# Substitutions in a nanobody against a SnoaL-like protein

The starting design is a nanobody that lies across the strands and adjoining loops of a SnoaL-like domain-containing protein from Actinomycetes.

Target: MATELTLTQTEEIRRLFALFSHVFDNGEVDALDQVFAADGAIELARTGSVFQGLDAIRKFNLSLGEHSPDHHTVDTVLSVDEDGTVRGRSRYLAILPDGSLHNGDYFDVLVHTEAGWRIAYRRSVPRYPLAGLH

Starting nanobody: EVQLVESGGGLVQPGGSLRLSCTASGMINKILGMGWYRQAPGNQRELAATIADDGMTDYADSVKGRFTISRDKNTVYLQMNSLKPEDTAVYYCHLRILRGVRGVAIYWGQGTQVTVSS

Backbone model:
Amino acid sequence: MATELTLTQTEEIRRLFALFSHVFDNGEVDALDQVFAADGAIELARTGSVFQGLDAIRKFNLSLGEHSPDHHTVDTVLSVDEDGTVRGRSRYLAILPDGSLHNGDYFDVLVHTEAGWRIAYRRSVPRYPLAGLH
Amino acid sequence: EVQLVESGGGLVQPGGSLRLSCTASGMINKILGMGWYRQAPGNQRELAATIADDGMTDYADSVKGRFTISRDKNTVYLQMNSLKPEDTAVYYCHLRILRGVRGVAIYWGQGTQVTVSS
């Protein structure tokens, strides 16, 4: 491997994922530019929905309402492709306002901007509960 | 500019097979993934299959075991076997490319009709 992540870079990306939860779950939509790249995207595998760009991501976040789920990102594995592309694979745990639990996987592409690390692409793939999948 | 050219749709009887293809051309930096979404009349567009640039695939539950996605460079293929009337839809090619530190760009094909009917 010509390029690998340092411990500092790894910690910075883990902090980015923690910031996602604080910003997104609290509805702090003006701060989503600290989490996502300017042309970043979220894809929800369950519905096939794609939210491209900060405006679309902000609208998606607002659409979840005052009591959106709390997300906890865990079990993160980072890798660097041969061409330098940085990827993350994480488990998320979502706690809904009624106390129910959902989990799934994030498949992320990360980029390093002048302002730090950002999520360029997040594919969210639900796991449990299976009964809610379409 | 990026263009997606789809082919391979058509009319087929239940139990039959079709193979869709989609070729991406133009100003393409790094393909992050390609795939197929489908939309039946009156429904929302839904995932059928996707393949990432590292080869990881994902399928809708409704097509697992019957559809196989593959990619050769800028062309993605969807082999659709054991087709059912419920597979009737317009199938849209989907392309994700990395646009540097600004993020990604997502492109859609014009769609190709697949009709499964006796």

Numbering runs sequentially along each chain, not by an antibody scheme. The binder's Lys30 in CDR1, Asp53 and Asp58 in CDR2, and Arg102 in CDR3 form salt bridges with target Asp83, Arg87, Arg123 and Asp39, respectively. CDR3 also rests Arg96 and Val104 on target Tyr121, and Ile106 on target Val50.

All structures and binding outcomes here are computer predictions, not measurements. Each mutant is compared with the baseline, the best design so far.

## Arginine 96 to histidine, arginine 102 to phenylalanine

What happens when two CDR3 charges give way to rings? Predicted binding is weaker. His96 only grazes target Tyr121, losing arginine's hydrogen bond and packing. Phe102 keeps the backbone hydrogen bond to target Asp39 but cannot form the salt bridge. Either loss could matter.

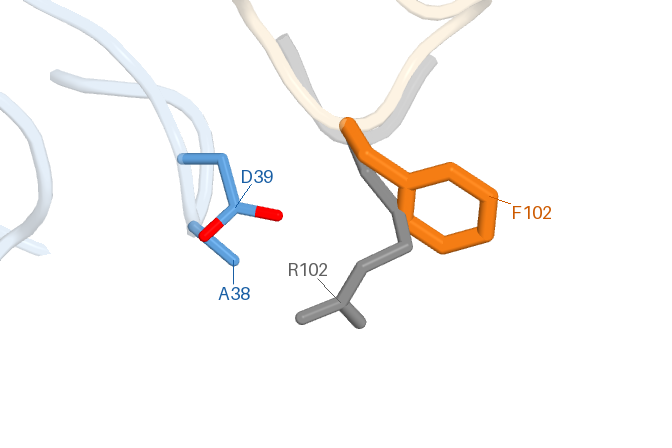
Arginine 102 to phenylalanine beside target Ala38 and Asp39, with the old side chain gray, the new orange and the target blue. Dashes in these pictures mark polar contacts in a single prediction; the text counts only contacts that most of the models share.

## Leucine 32 to isoleucine, leucine 98 to arginine

How does replacing these leucines play out? The mutant underperforms in silico. In CDR1, Ile32 loses leucine's packing against target Val109. In CDR3, Arg98 gains a hydrogen bond to target Thr85, but binder Lys30 loses its own bond to that residue.

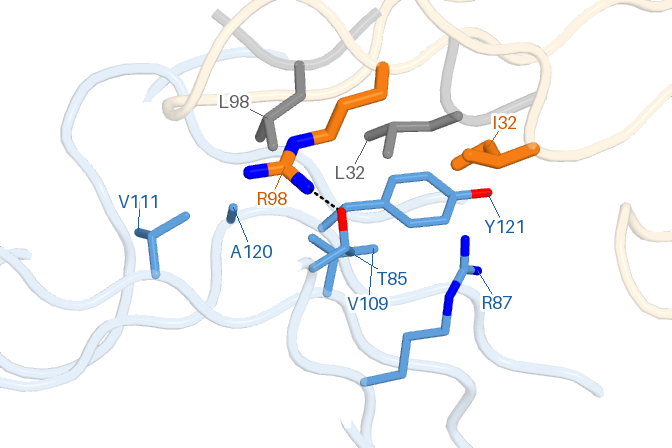
Leucine 32 to isoleucine and leucine 98 to arginine near target Thr85, Arg87 and Val109.

## Aspartate 53 to glutamine, leucine 98 to valine

What about a neutral amide and a shorter hydrophobic side chain? Together they are predicted to diminish binding. Gln53 gives up the salt bridge to target Arg87, and Val98 loses leucine's faint contact with target Thr85 and Val109.

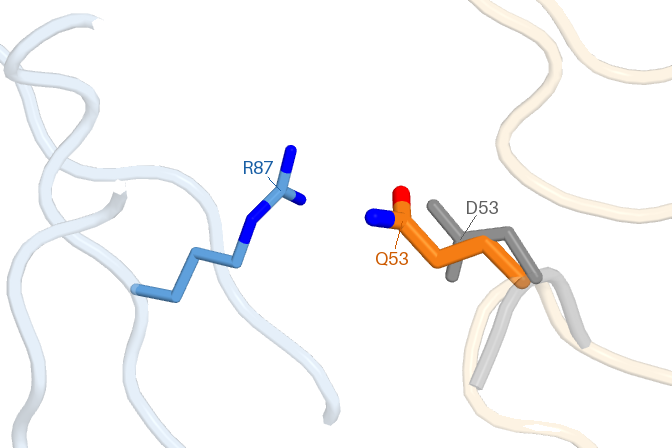
Aspartate 53 to glutamine by target Arg87, with the old binder overlaid on the new pose.

## Aspartate 53 to tryptophan, valine 104 to aspartate

What follows from bulk in CDR2 and an acid in CDR3? Predicted binding is far weaker. No reliable pose emerges, so contacts cannot explain it. Removing a salt bridge and placing a charge against target Ala120 and Tyr121 are both plausible costs.

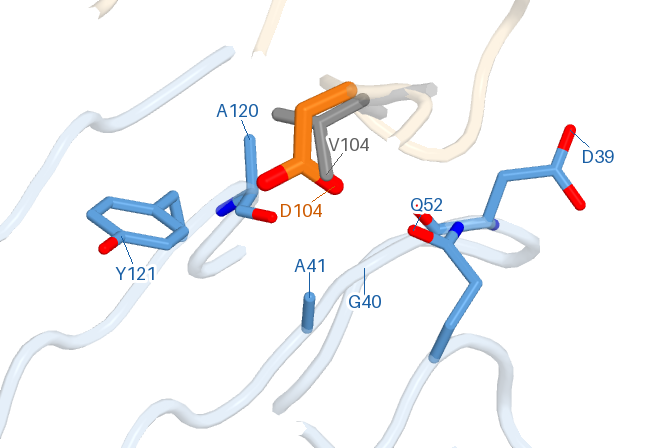
Valine 104 to aspartate, overlaid on the earlier pose, near target Asp39, Ala120 and Tyr121.

## Aspartate 53 to isoleucine

And if position 53 changes alone? The substitution is predicted to be harmful. Isoleucine merely brushes target Arg87, and no other contact changes, which suggests that the lost salt bridge matters.

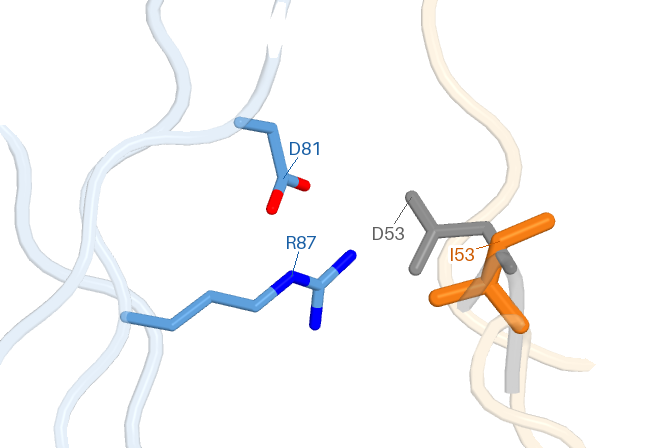
Aspartate 53 to isoleucine beside target Asp81 and Arg87.

## Aspartate 58 to lysine

What does reversing this CDR2 charge do? It is predicted to diminish binding sharply. The salt bridge with target Arg123 disappears, and lysine only skims target Ala45 and Arg46. A positive side chain probably sits poorly near these two arginines.

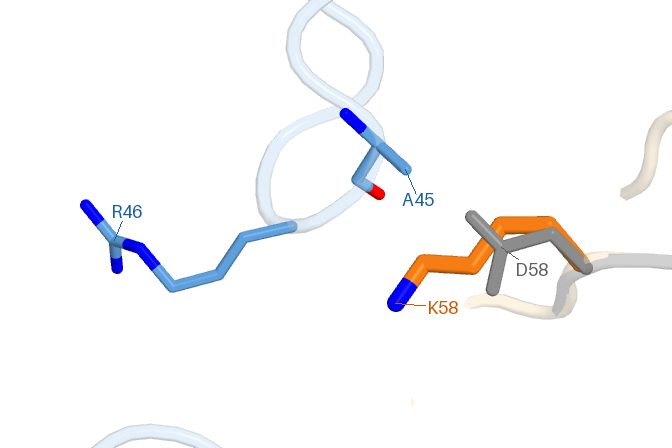
Aspartate 58 to lysine near target Ala45 and Arg46, with the old binder overlaid on the new pose.

## Valine 101 to alanine

Does size matter at this CDR3 position? The trim is predicted to be harmless, though no gain, so the baseline stands. Valine has only glancing contacts, including target Val111 and Thr113, while alanine settles against the latter. There seems little to lose here.

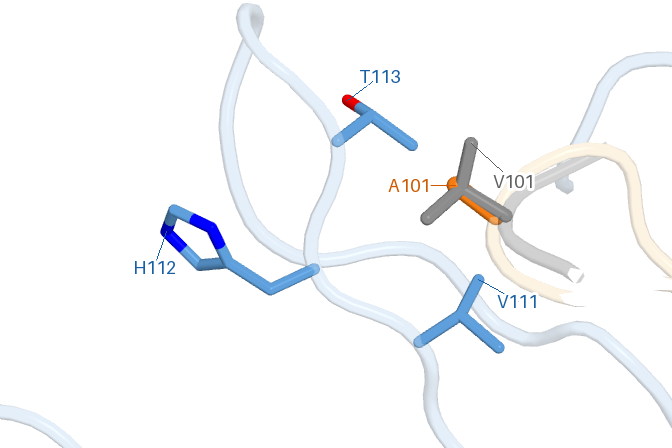
Valine 101 to alanine beside target Val111, His112 and Thr113.

## Valine 101 to arginine, isoleucine 106 to asparagine

How does a more polar CDR3 fare? It underperforms in silico. Arg101 stays as peripheral as valine, whereas Asn106 exchanges packing against target Val50 for a hydrogen bond to target Gln52. The lost hydrophobic contact is the likelier cause, though it is not isolated.

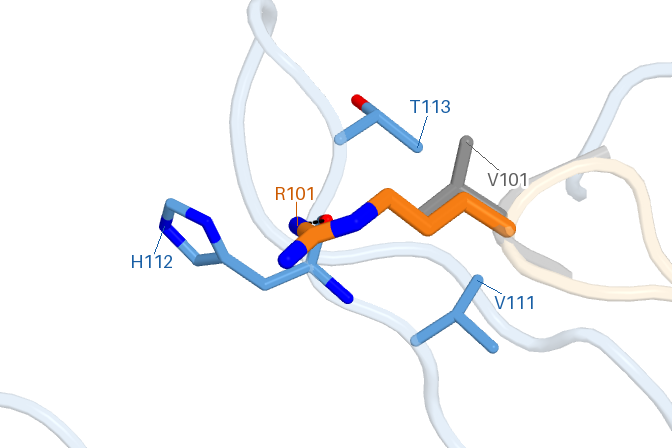
Valine 101 to arginine beside target Val111, His112 and Thr113.

## Lysine 30 to histidine, aspartate 58 to tryptophan

What do rings bring to CDR1 and CDR2? They bring weaker predicted binding. His30 hydrogen-bonds to target Arg87, and Trp58 lies along target Ala45 to Thr47, bonding to the backbone. These gains apparently fail to repay the lost salt bridges to target Asp83 and Arg123.

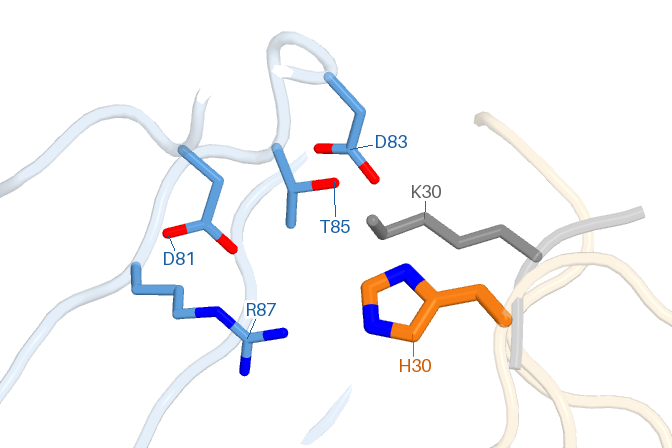
Lysine 30 to histidine among target Asp81, Asp83, Thr85 and Arg87.

## Aspartate 53 to arginine, valine 104 to methionine

What comes of two long, flexible side chains? The pair is predicted to be very harmful. Without a trustworthy pose, any explanation is tentative: Arg53 may repel target Arg87, and methionine may fit poorly against target Tyr121.

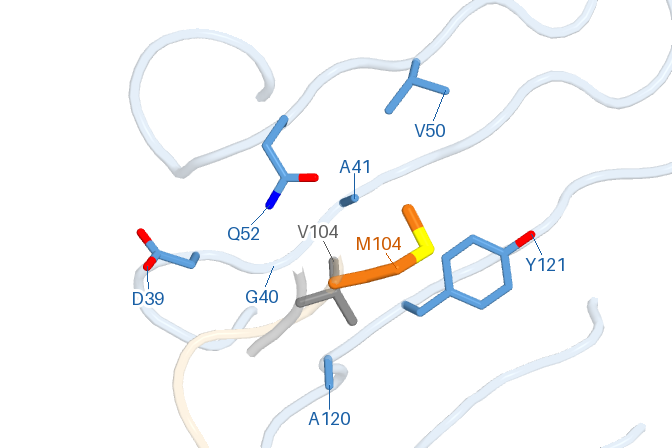
Valine 104 to methionine near target Asp39, Gln52 and Tyr121.

## Valine 101 to aspartate, valine 104 to isoleucine

Suppose one valine becomes acidic and another grows by a carbon? This mutant outperforms the baseline in silico, and both substitutions carry forward. Asp101 makes no lasting target contact. Ile104 keeps the packing against target Tyr121 and the backbone hydrogen bond to target Gln52, but loses valine's contacts with target Asp39 and Ala120. Binder Arg102 also loses its salt bridge, so the contacts do not explain the gain.

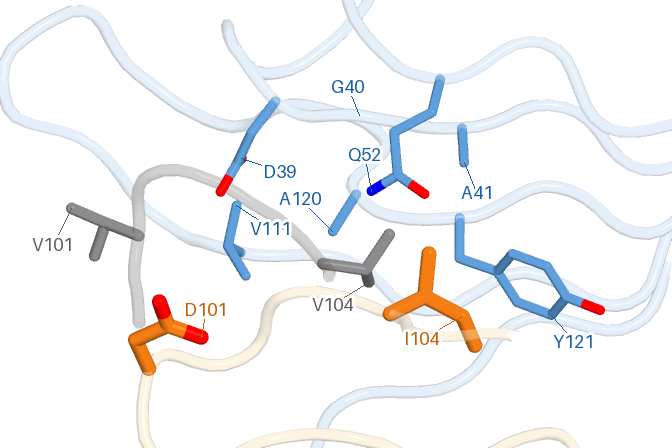
Valine 101 to aspartate and valine 104 to isoleucine near target Asp39, Gln52, Val111 and Tyr121.

## Methionine 56 to threonine

How does a small polar residue do here in CDR2? It is predicted to boost binding, and Thr56 joins the baseline. Methionine leans on target Phe107, while threonine has no persistent contact. Again, the contacts leave the improvement unexplained.

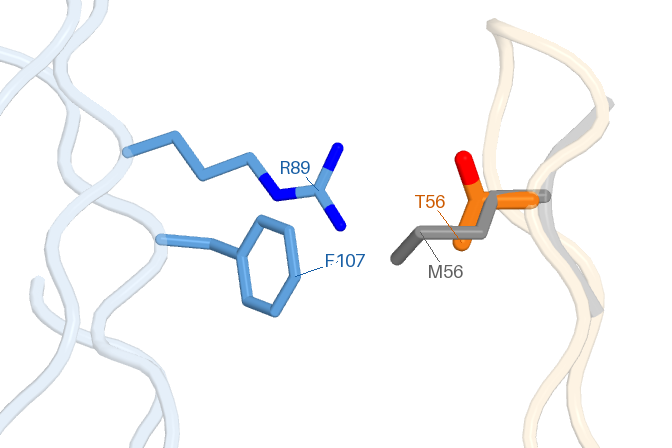
Methionine 56 to threonine near target Arg89 and Phe107.

## Arginine 96 to glutamine

What if position 96 turns neutral? Predicted binding is much weaker. In this baseline, Arg96 lies against target Arg123 despite their like charges. Glutamine instead hydrogen-bonds to target Glu43 and Tyr121, while binder Leu32 loses its packing against that tyrosine. Arginines can stack their flat ends, which may be worth more here than the new bonds.

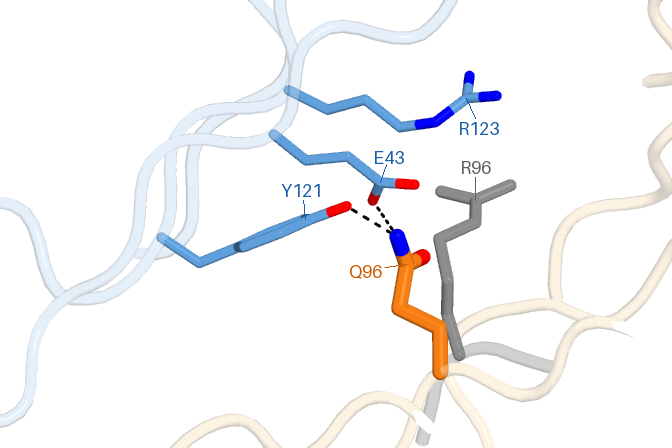
Arginine 96 to glutamine among target Glu43, Tyr121 and Arg123.

## Threonine 50 to alanine, isoleucine 104 to leucine

What does a CDR2 trim do alongside altered branching in CDR3? The mutant underperforms badly in silico. Ala50 loses a faint contact with target Arg123, while Leu104 keeps target Tyr121 and adds contacts with target Asp39 and Ala41. The binder shifts, and its Lys30 and Tyr37 lose hydrogen bonds. Either substitution could be responsible.

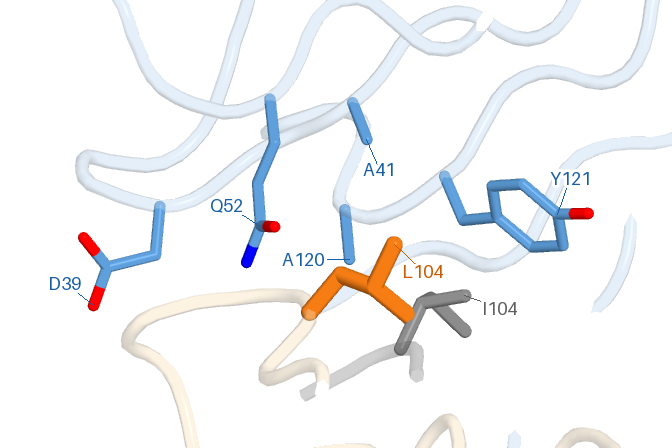
Isoleucine 104 to leucine near target Asp39, Ala41, Gln52 and Tyr121.

## Aspartate 53 to glutamate, leucine 98 to valine

How does a longer acid combine with a shorter hydrophobic residue? Predicted binding is far weaker. Glu53 retains the salt bridge to target Arg87 but approaches the negative target Asp81. Val98 loses the packing that leucine now makes against target Thr85. Repulsion, lost packing or both may contribute.

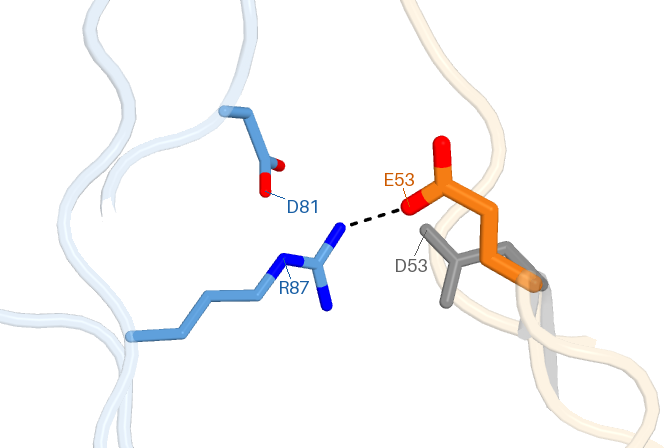
Aspartate 53 to glutamate beside target Asp81 and Arg87.

## Arginine 96 to isoleucine

What about a hydrophobic side chain at 96? It is predicted to be very harmful. Isoleucine rests on target Tyr121 and gives up target Arg123. As histidine and glutamine also fall short, arginine's length, shape or charge appears important.

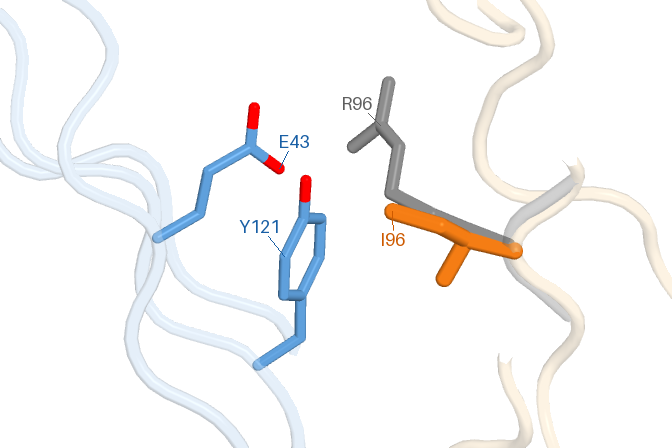
Arginine 96 to isoleucine near target Glu43 and Tyr121, with the old binder overlaid on the new pose.

## Threonine 50 to isoleucine

And if position 50 grows larger and nonpolar? That is predicted to diminish binding greatly. A light touch on target Arg123 becomes one on target Glu43, and the pose moves, separating binder Tyr37 from target Ala45. Both mutants at this position shift, suggesting that threonine helps seat the binder.

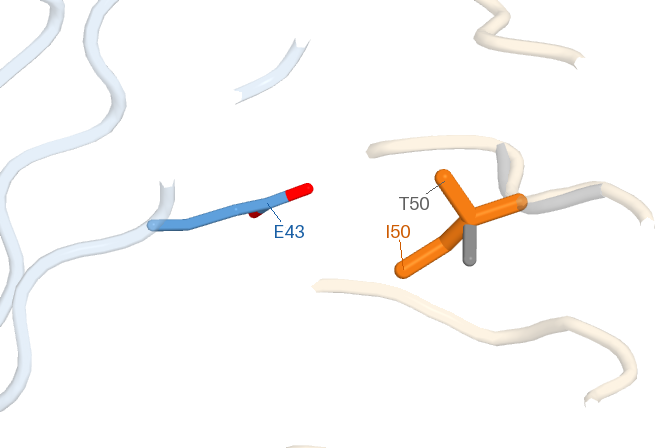
Threonine 50 to isoleucine near target Glu43, with the old binder overlaid on the new pose.

## Arginine 102 to glutamine

Does position 102 need its charge? Predicted binding is about the same, and the baseline keeps arginine. Arg102 by now rests on target Val111 and hydrogen-bonds to the backbone of target Asp83. Glutamine retains only the packing, so the charge and bond seem dispensable.

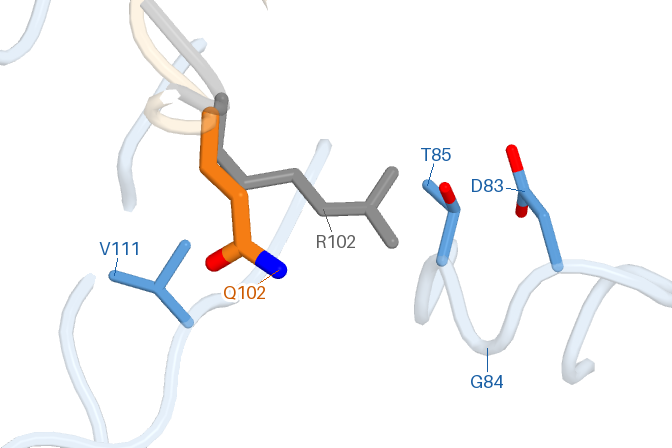
Arginine 102 to glutamine near target Asp83, Thr85 and Val111.

## What the predictions favor

The best design combines methionine 56 to threonine, valine 101 to aspartate and valine 104 to isoleucine. It far outperforms the start in silico, with a confidently modelled interface.

Final nanobody: EVQLVESGGGLVQPGGSLRLSCTASGMINKILGMGWYRQAPGNQRELAATIADDGTTDYADSVKGRFTISRDKNTVYLQMNSLKPEDTAVYYCHLRILRGDRGIAIYWGQGTQVTVSS

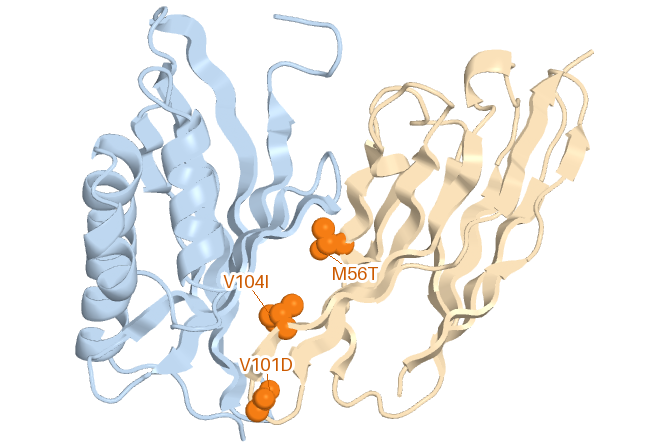
The final complex, with the target pale blue, the binder pale orange and the substituted side chains as orange spheres.

At the target's charged patch, the predictions favor complementary partners: binder Lys30 for target Asp81 and Asp83, and a short acid, binder Asp53, for target Arg87. Along the strands they favor binder Arg96 against target Arg123, surrounded by hydrophobic packing: binder Leu32 and Ile104 on target Tyr121, Leu98 on target Thr85, and Ile106 on target Val50. The binder's framework, including Tyr37 and Leu47, holds the target loop around Ala45 to Thr47.

Binder positions 101 and 102 tolerate some change, and threonine is preferred at 50 and 56 despite scant contact. The predictions argue against replacing binder Thr50, Asp53 or Arg96, or putting lysine at 58. They also discourage trading established salt bridges or packing for new hydrogen bonds.